Side-Chain Changes in a Nanobody Designed Against a Plastocyanin-Like Domain

The target is a plastocyanin-like domain-containing protein from Actinomycetes, possibly represented here by a single domain.

Target sequence: MGELTSIGYNGQPLRPPFRPVSPPEPVLVDLTALFPREPHRTGRYHPHGLQMHKVVNGTLSCWGLCEQGDWWGLVTYDISYGPKRKAVTHWVPAWTLKRT

Starting nanobody (VHH): QVQLQESGGGLVQAGGSLRLSCAASGTIDSIWYMGWYRQAPGKERELVAGIDSRGTAYYADSVKSRFTISRDNAKNTVYLQMNSLKPEDTAVYYCAAYTERDPGKRYWGQGTQVTVSS

Predicted complex (target, then binder):
Amino acid sequence: MGELTSIGYNGQPLRPPFRPVSPPEPVLVDLTALFPREPHRTGRYHPHGLQMHKVVNGTLSCWGLCEQGDWWGLVTYDISYGPKRKAVTHWVPAWTLKRT
Amino acid sequence: QVQLQESGGGLVQAGGSLRLSCAASGTIDSIWYMGWYRQAPGKERELVAGIDSRGTAYYADSVKSRFTISRDNAKNTVYLQMNSLKPEDTAVYYCAAYTERDPGKRYWGQGTQVTVSS
Repeated sequence: MGELTSIGYNGQPLRPPFRPVSPPEPVLVDLTALFPREPHRTGRYHPHGLQMHKVVNGTLSCWGLCEQGDWWGLVTYDISYGPKRKAVTHWVPAWTLKRT
Repeated sequence: QVQLQESGGGLVQAGGSLRLSCAASGTIDSIWYMGWYRQAPGKERELVAGIDSRGTAYYADSVKSRFTISRDNAKNTVYLQMNSLKPEDTAVYYCAAYTERDPGKRYWGQGTQVTVSS
């Protein structure tokens, strides 16, 4: 069904697009880069709101190339809201991640 | 500030077992992840096993099924049970802790030598 390999410009096979990270490792996820605030916003601070405009700790489980040839990381991190936390797992651009 | 103290290293014959301990002290309520790394001569330090604040354990493929990481929250101590040891497991083992309070801050122990003879 899905083909994970193809041929590059020079007739050479392209590298496999996914590299598992084993074990999943600690990483910083810059949510301010992922979810930038709109310019010129005037909203009031809410201490129990979604905690989105932060750099958060997460775990990285896989690197992957997107269809444009850019690297992404598969990460899991928590978003806090009020007294609760919920884990999010999704692919993010590699440049939003920092290794520690 | 977090301080980490490893113990339990030593010399063991292939096929044997060791249990490493890492006791954490200081401002430990913000630790969200603790892990064991190892470094063999001439190689880069590599993450071997980790455990997060939810209790989820993670393992490198090379040690999966042979090593078990666990945590005793009452003692603020993380353990690495190493079974079926092989000469290639020979390395200095380091405990590391990651805090929510200082994102990106990683605290290290001084390391404990594990030597597996054939």

Residues are numbered sequentially along each chain, not by an antibody scheme. All structures and binding effects are computational predictions, with no experimental measurement behind them.

The starting design sits across several target strands and an adjoining loop. In CDR1, Trp32 and Tyr33 lie against the target's Pro26 and Thr59, with Trp32 also reaching Asn57 and Gly58. In CDR2, Arg54 forms a salt bridge with target Asp78, and Tyr58 rests on target Pro24. Framework residues Leu47, Ala60 and Asp61 meet the target between Ser22 and Glu25. From CDR3, Tyr98, Thr99, Glu100 and Arg106 contact the target's Pro26, Asn57, Arg85 and Thr100, respectively.

Each step changes the nanobody and compares the result with the reference, the best design up to that point.

1. Pro103Leu changes a CDR3 proline that only grazes the target's Leu28, Val55 and Asn57. After this change, the binder is predicted to gain affinity over the starting design. Leucine packs against Leu28 and Val55, probably because its longer, nonpolar side chain reaches a hydrophobic patch that the proline ring cannot cover. This variant becomes the reference.

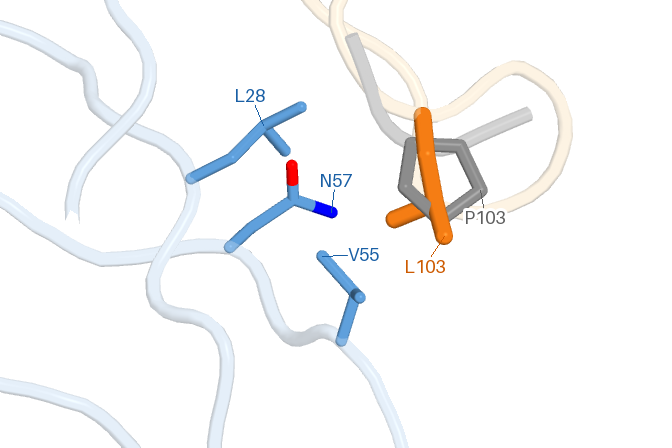
Pro103Leu beside target Leu28, Val55 and Asn57, with the old side chain gray, the new one orange and target residues blue. Throughout, dashed lines are the polar contacts of just the one model drawn; the discussion ignores those that don't recur across predictions.

2. Trp32Phe replaces the CDR1 indole that lies over target Pro26, Asn57, Gly58 and Thr59. The computed binding call is a loss. The variant has no reliable pose, so its contacts cannot be read. Phenylalanine is still aromatic, but it is smaller and lacks the ring NH, and either difference may matter. Trp32 stays.

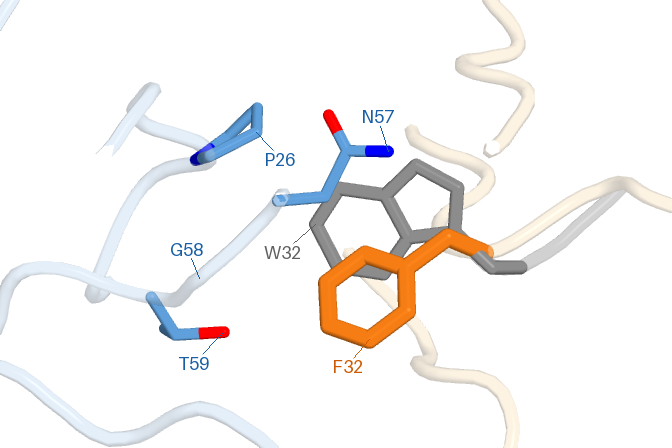
Trp32Phe with target Pro26, Asn57, Gly58 and Thr59.

3. Trp32Val puts a short, branched side chain in place of the same tryptophan, over the same target surface. Predicted target engagement is greatly reduced, and again no dependable pose emerges. The larger loss suggests that hydrophobicity alone is insufficient and that a broad, flat ring suits this site. The change is discarded.

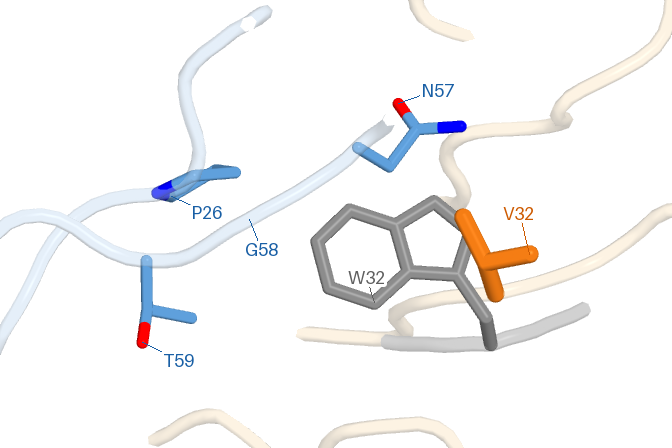
Valine in place of Trp32, near target Pro26 and Asn57 to Thr59.

4. Glu100Leu removes the CDR3 carboxylate that pairs with target Arg85. The variant shows a predicted loss of affinity, and its placement on the target is uncertain. A nonpolar side chain is plausibly a poor neighbor for the target's polar Asn57 and charged Arg85. The reference keeps its glutamate.

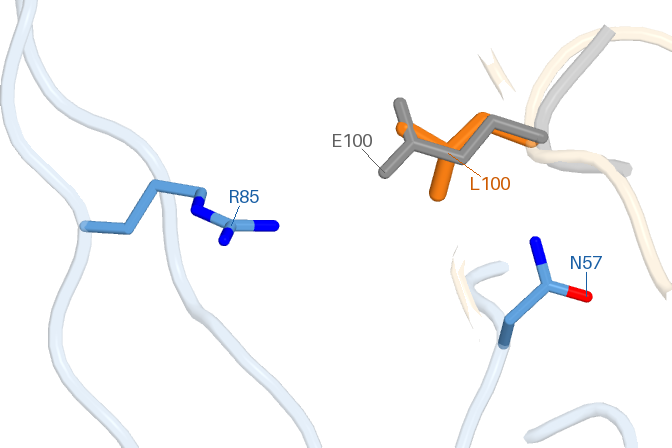
Glu100Leu with target Asn57 and Arg85.

5. Ser53Arg + Tyr98Ile changes a CDR2 serine with no consistent target contact and a CDR3 tyrosine that rests on target Pro26. In this mutant, modelled binding is greatly enhanced. Ile98 still packs on Pro26, while Arg53 lies near target Arg85, a normally unfavorable pairing of like charges. The binder's Tyr58 gains contact with target Thr59, and Tyr33 loses both that contact and a hydrogen bond to the target's Pro24 backbone. A compact isoleucine may let the surfaces settle together better, but this step cannot apportion the credit. Both changes enter the reference.

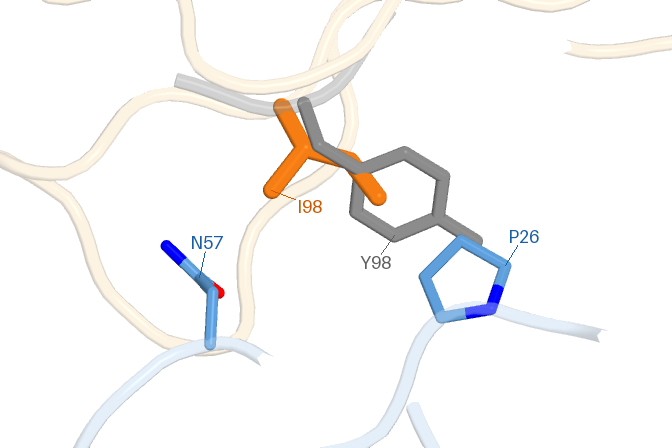
Tyr98Ile with target Pro26 and Asn57.

6. Glu100Asp + Leu103Tyr shortens the acid paired with target Arg85 and enlarges the residue packed against target Leu28 and Val55. After these changes, the binder is expected to lose affinity. Asp100 lacks the salt bridge and only brushes target Asn57, while Tyr103 makes scant contact with the hydrophobic patch. Trp32 gains a hydrogen bond to Asn57, apparently too little to compensate. Either change could be responsible, and the pair is set aside.

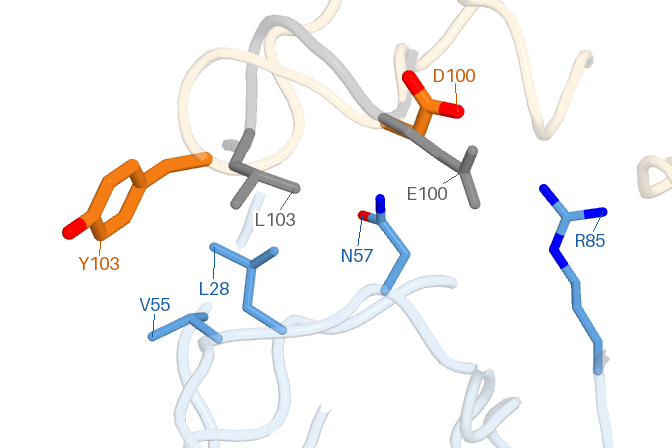
Glu100Asp + Leu103Tyr with target Leu28, Val55, Asn57 and Arg85.

7. Arg54Lys exchanges one positive side chain for another at the CDR2 salt bridge to target Asp78. The predicted binding call is a large loss. Lysine retains the bridge, but the binder's Leu47 loses contact with target Glu25, and its Tyr58 with target Thr59. Charge alone therefore does not explain the result. Arginine's reach and flat guanidinium group may hold the nanobody in a better orientation, and it is retained.

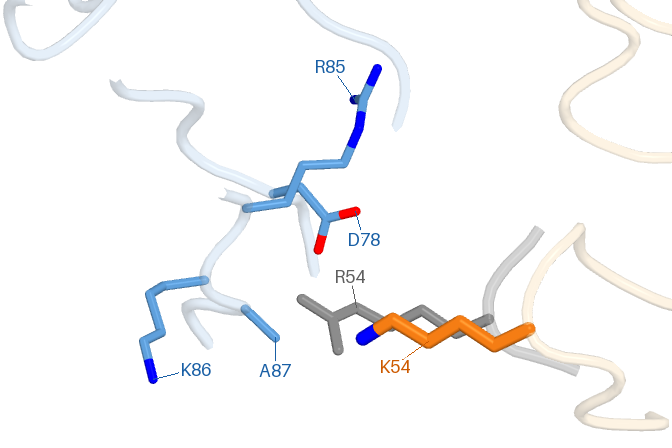
Arg54Lys with target Asp78, Arg85, Lys86 and Ala87.

8. Tyr59Leu + Arg106Tyr changes a CDR2 tyrosine that skims target Ser22 to Pro24, and a CDR3 arginine that hydrogen-bonds to target Thr100, including its backbone. Computed target engagement is comparable to that of the reference. Leu59 remains peripheral. Tyr106 loses the backbone bond but hydrogen-bonds to and packs against Thr100, while Trp32 loses its packing on target Pro26. Both positions may be tolerant, or the effects may cancel. Neither change is adopted.

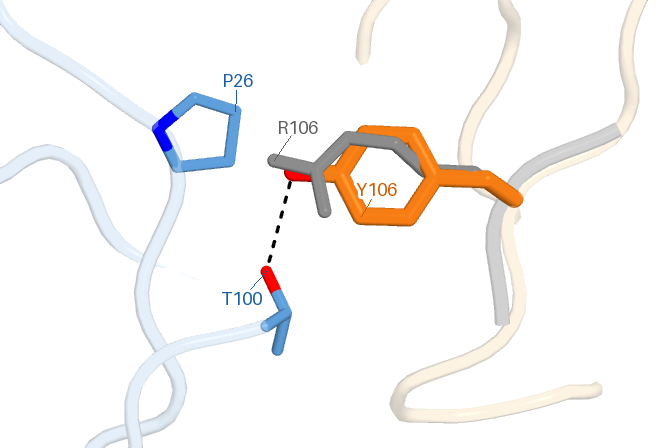
Arg106Tyr with target Pro26 and Thr100.

9. Gly104Arg adds a long, charged side chain where a CDR3 glycine lightly touches target Leu28 and Thr100. The variant gives a large predicted loss of affinity. Arg104 lies near target Lys98, so repulsion is a likely contributor, perhaps along with the loss of glycine's backbone freedom. Glycine stays.

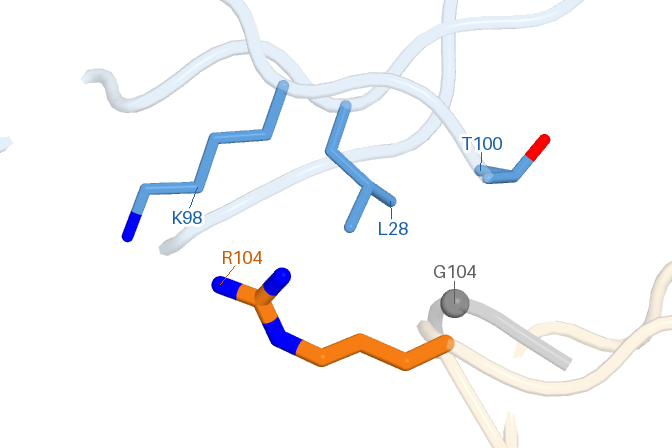
Gly104Arg with target Leu28, Lys98 and Thr100.

10. Leu103Gly + Arg106Lys removes the side chain lying on target Leu28 and Val55 and alters the one bonded to target Thr100. The mutant's modelled binding is diminished. Gly103 barely reaches Leu28. Lys106 packs on Thr100 and keeps only the backbone hydrogen bond, and Trp32 gains a bond to target Asn57. Uncovering the hydrophobic patch is a plausible cost, though the lysine may share the blame. The reference stands.

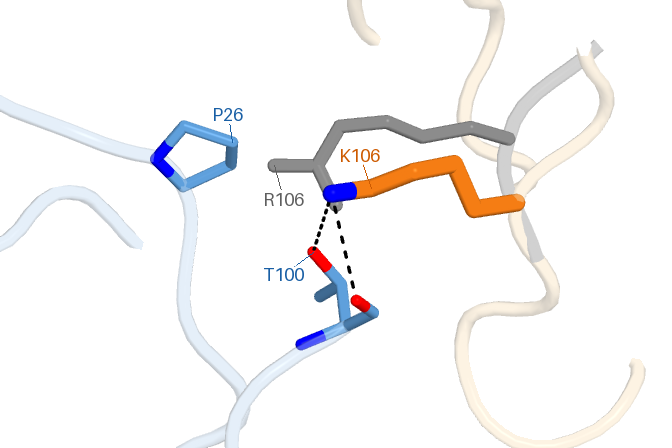
Arg106Lys with target Pro26 and Thr100.

11. Arg54Thr + Thr99Leu replaces the partner of target Asp78 and a CDR3 residue whose backbone hydrogen-bonds to target Asn57. After these changes, predicted affinity falls sharply, and no trustworthy pose is found. Threonine cannot form the salt bridge, which could account for the loss, but the effect of Leu99 is not separated. Neither change is kept.

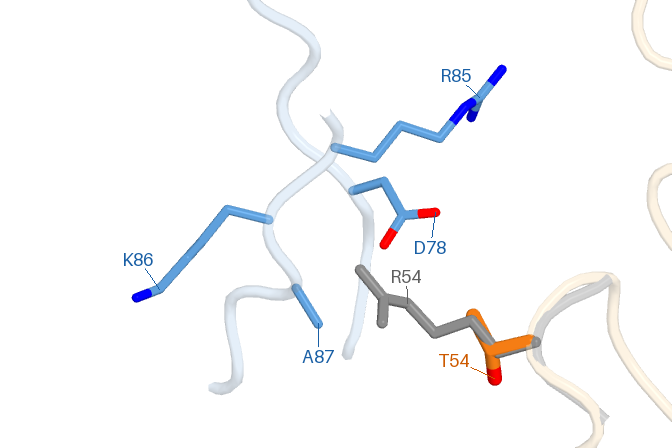
Arg54Thr, with the variant laid onto the earlier design's pose, near target Asp78, Arg85, Lys86 and Ala87.

12. Arg53Ser restores the original serine in place of the arginine near target Arg85. The computed binding call is essentially no change. Serine again makes no consistent contact. Because this variant retains Ile98 and fares about as well, Tyr98Ile appears to account for the gain in step 5. The reference keeps Arg53.

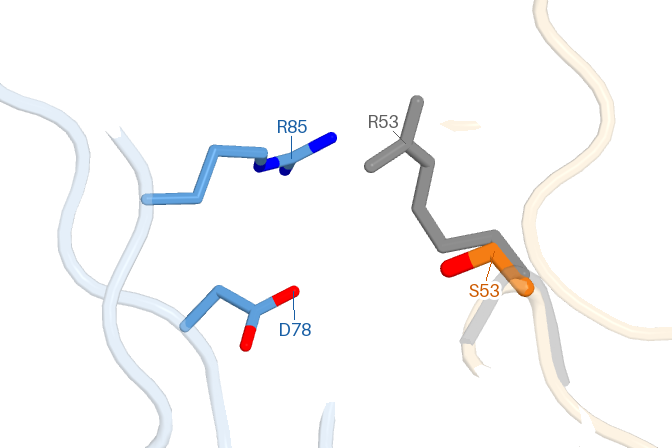
Arg53Ser with target Asp78 and Arg85.

13. Gly104Ala adds just a methyl group to the glycine beside target Leu28 and Thr100. Predicted target engagement is reduced, and alanine makes no lasting contact. Since even a small, neutral side chain carries a cost, repulsion is unlikely to be the whole explanation for step 9. The loop may need a conformation that glycine adopts most easily. The change is dropped.

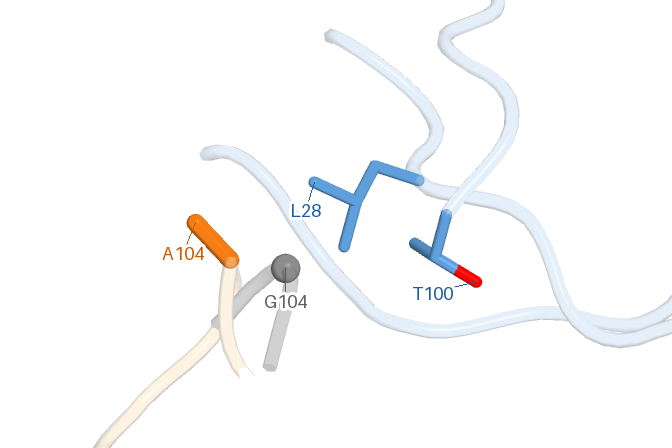
Gly104Ala with target Leu28 and Thr100.

14. Tyr59Phe + Gly104Gln removes a hydroxyl from the ring skimming target Ser22 to Pro24 and replaces the glycine near target Leu28 and Thr100. The variant shows a predicted affinity loss. Phe59 stays at the margin, while Gln104 packs on Leu28, so the contacts do not explain the decline. It fits a preference for glycine at 104, although Phe59 may contribute. The reference is unchanged.

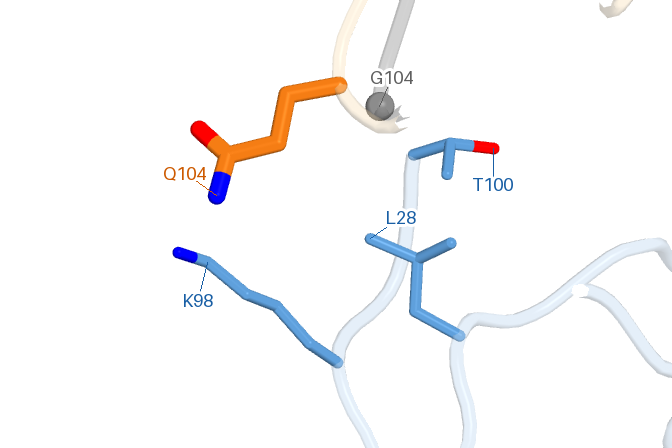
Gly104Gln with target Leu28, Lys98 and Thr100.

15. Trp32His changes the tryptophan that, in the present reference, covers target Pro26, Asn57 and Gly58. Modelled binding of this mutant is greatly diminished, and its pose is unresolved. Histidine offers a ring NH but is smaller and more polar, which suggests that hydrogen bonding cannot replace the indole's broad surface. Tryptophan remains.

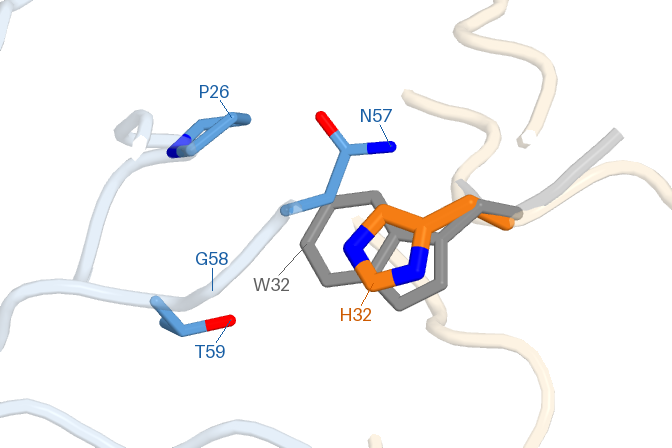
Trp32His with target Pro26, Asn57, Gly58 and Thr59.

16. Arg54Gln places a neutral amide at the salt bridge to target Asp78. After this change, the binder is expected to lose much of its affinity, and it cannot be placed with confidence. Taken with the lysine result, this suggests that the site needs both the charge and the shape of arginine. Arg54 stays.

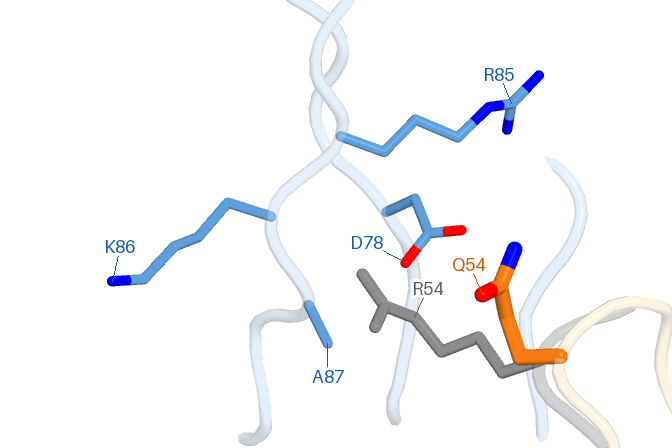
Arg54Gln, with the variant superimposed on the earlier design's pose, near target Asp78, Arg85, Lys86 and Ala87.

17. Trp32Gln + Tyr33Phe changes both CDR1 rings that rest on target Pro26, the first of which also covers Asn57 and Gly58. The predicted binding call is a large loss, with no reliable pose. The earlier steps make removal of the indole the likelier cause and leave the value of the Tyr33 hydroxyl unknown. The pair is discarded.

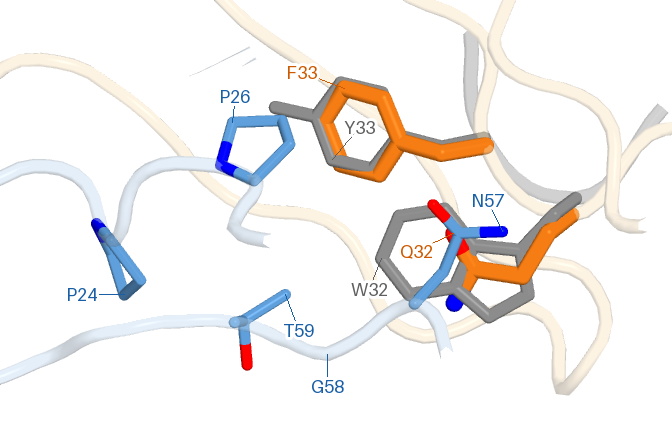
Trp32Gln + Tyr33Phe with target Pro24, Pro26 and Asn57 to Thr59.

18. Trp32Leu + Leu103Val shrinks the side chains covering target Pro26, Asn57 and Gly58 at one site and Leu28 and Val55 at the other. Computed target engagement is greatly reduced, and no convincing arrangement emerges. Losing tryptophan may be sufficient explanation, so little can be concluded about valine at 103. Neither change is carried forward.

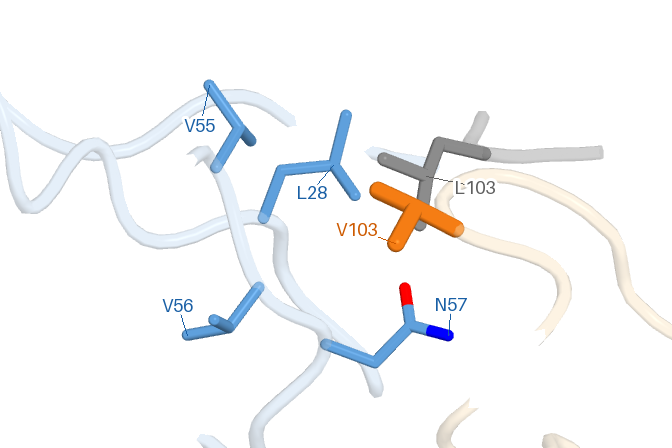
Leu103Val with target Leu28, Val55, Val56 and Asn57.

19. Glu100Asp, on its own, shortens the acid that pairs with target Arg85. The variant gives a predicted gain in affinity. Aspartate trades the salt bridge for a hydrogen bond to target Asn57, which the backbone of the binder's Thr99 also engages. The shorter side chain may be easier to hold in place while still suiting the polar surroundings. This result also points to Leu103Tyr as the liability in step 6. Asp100 enters the reference.

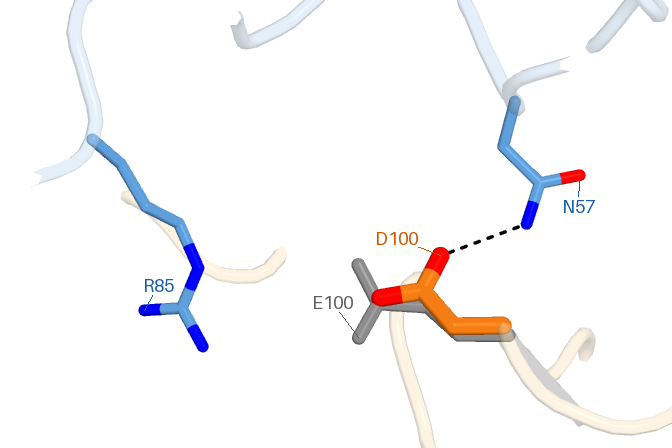
Glu100Asp with target Asn57 and Arg85.

The best design overall carries Ser53Arg + Tyr98Ile + Glu100Asp + Pro103Leu. It is predicted to bind far better than the starting design, although confidence in its modelled interface is only moderate.

Final sequence: QVQLQESGGGLVQAGGSLRLSCAASGTIDSIWYMGWYRQAPGKERELVAGIDRRGTAYYADSVKSRFTISRDNAKNTVYLQMNSLKPEDTAVYYCAAITDRDLGKRYWGQGTQVTVSS

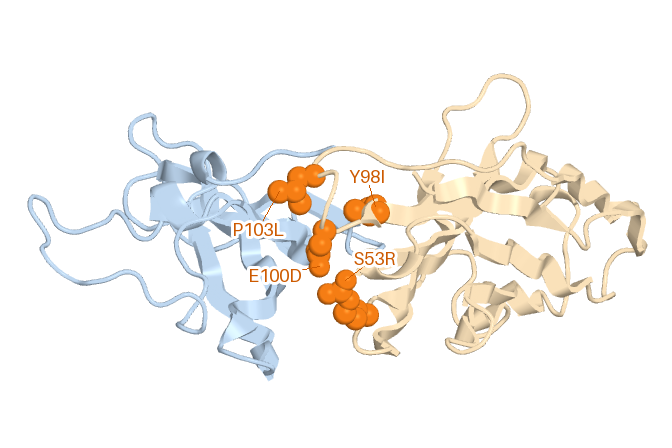
The final complex, with the target pale blue, the binder pale orange and side chains that differ from the start shown as orange spheres.

Against this target, the predictions most strongly favor tryptophan at binder position 32, spread over target Pro26, Asn57 and Gly58, and arginine at 54, paired with target Asp78. In CDR3 they favor isoleucine at 98 against target Pro26, leucine at 103 on target Leu28 and Val55, and glycine at 104. At 100 they prefer a short acid that can hydrogen-bond to target Asn57 over either a longer acid or a nonpolar residue. Position 53 accepts serine or arginine, and 59 and 106 may have some latitude. The framework contacts with the target's Ser22 to Glu25 stretch persist in the final design but are never varied.

The predictions argue against smaller residues at 32 and against replacing Arg54, even with lysine. They also disfavor tyrosine, proline and probably glycine at 103, and added side chains at 104, especially a positive one near target Lys98.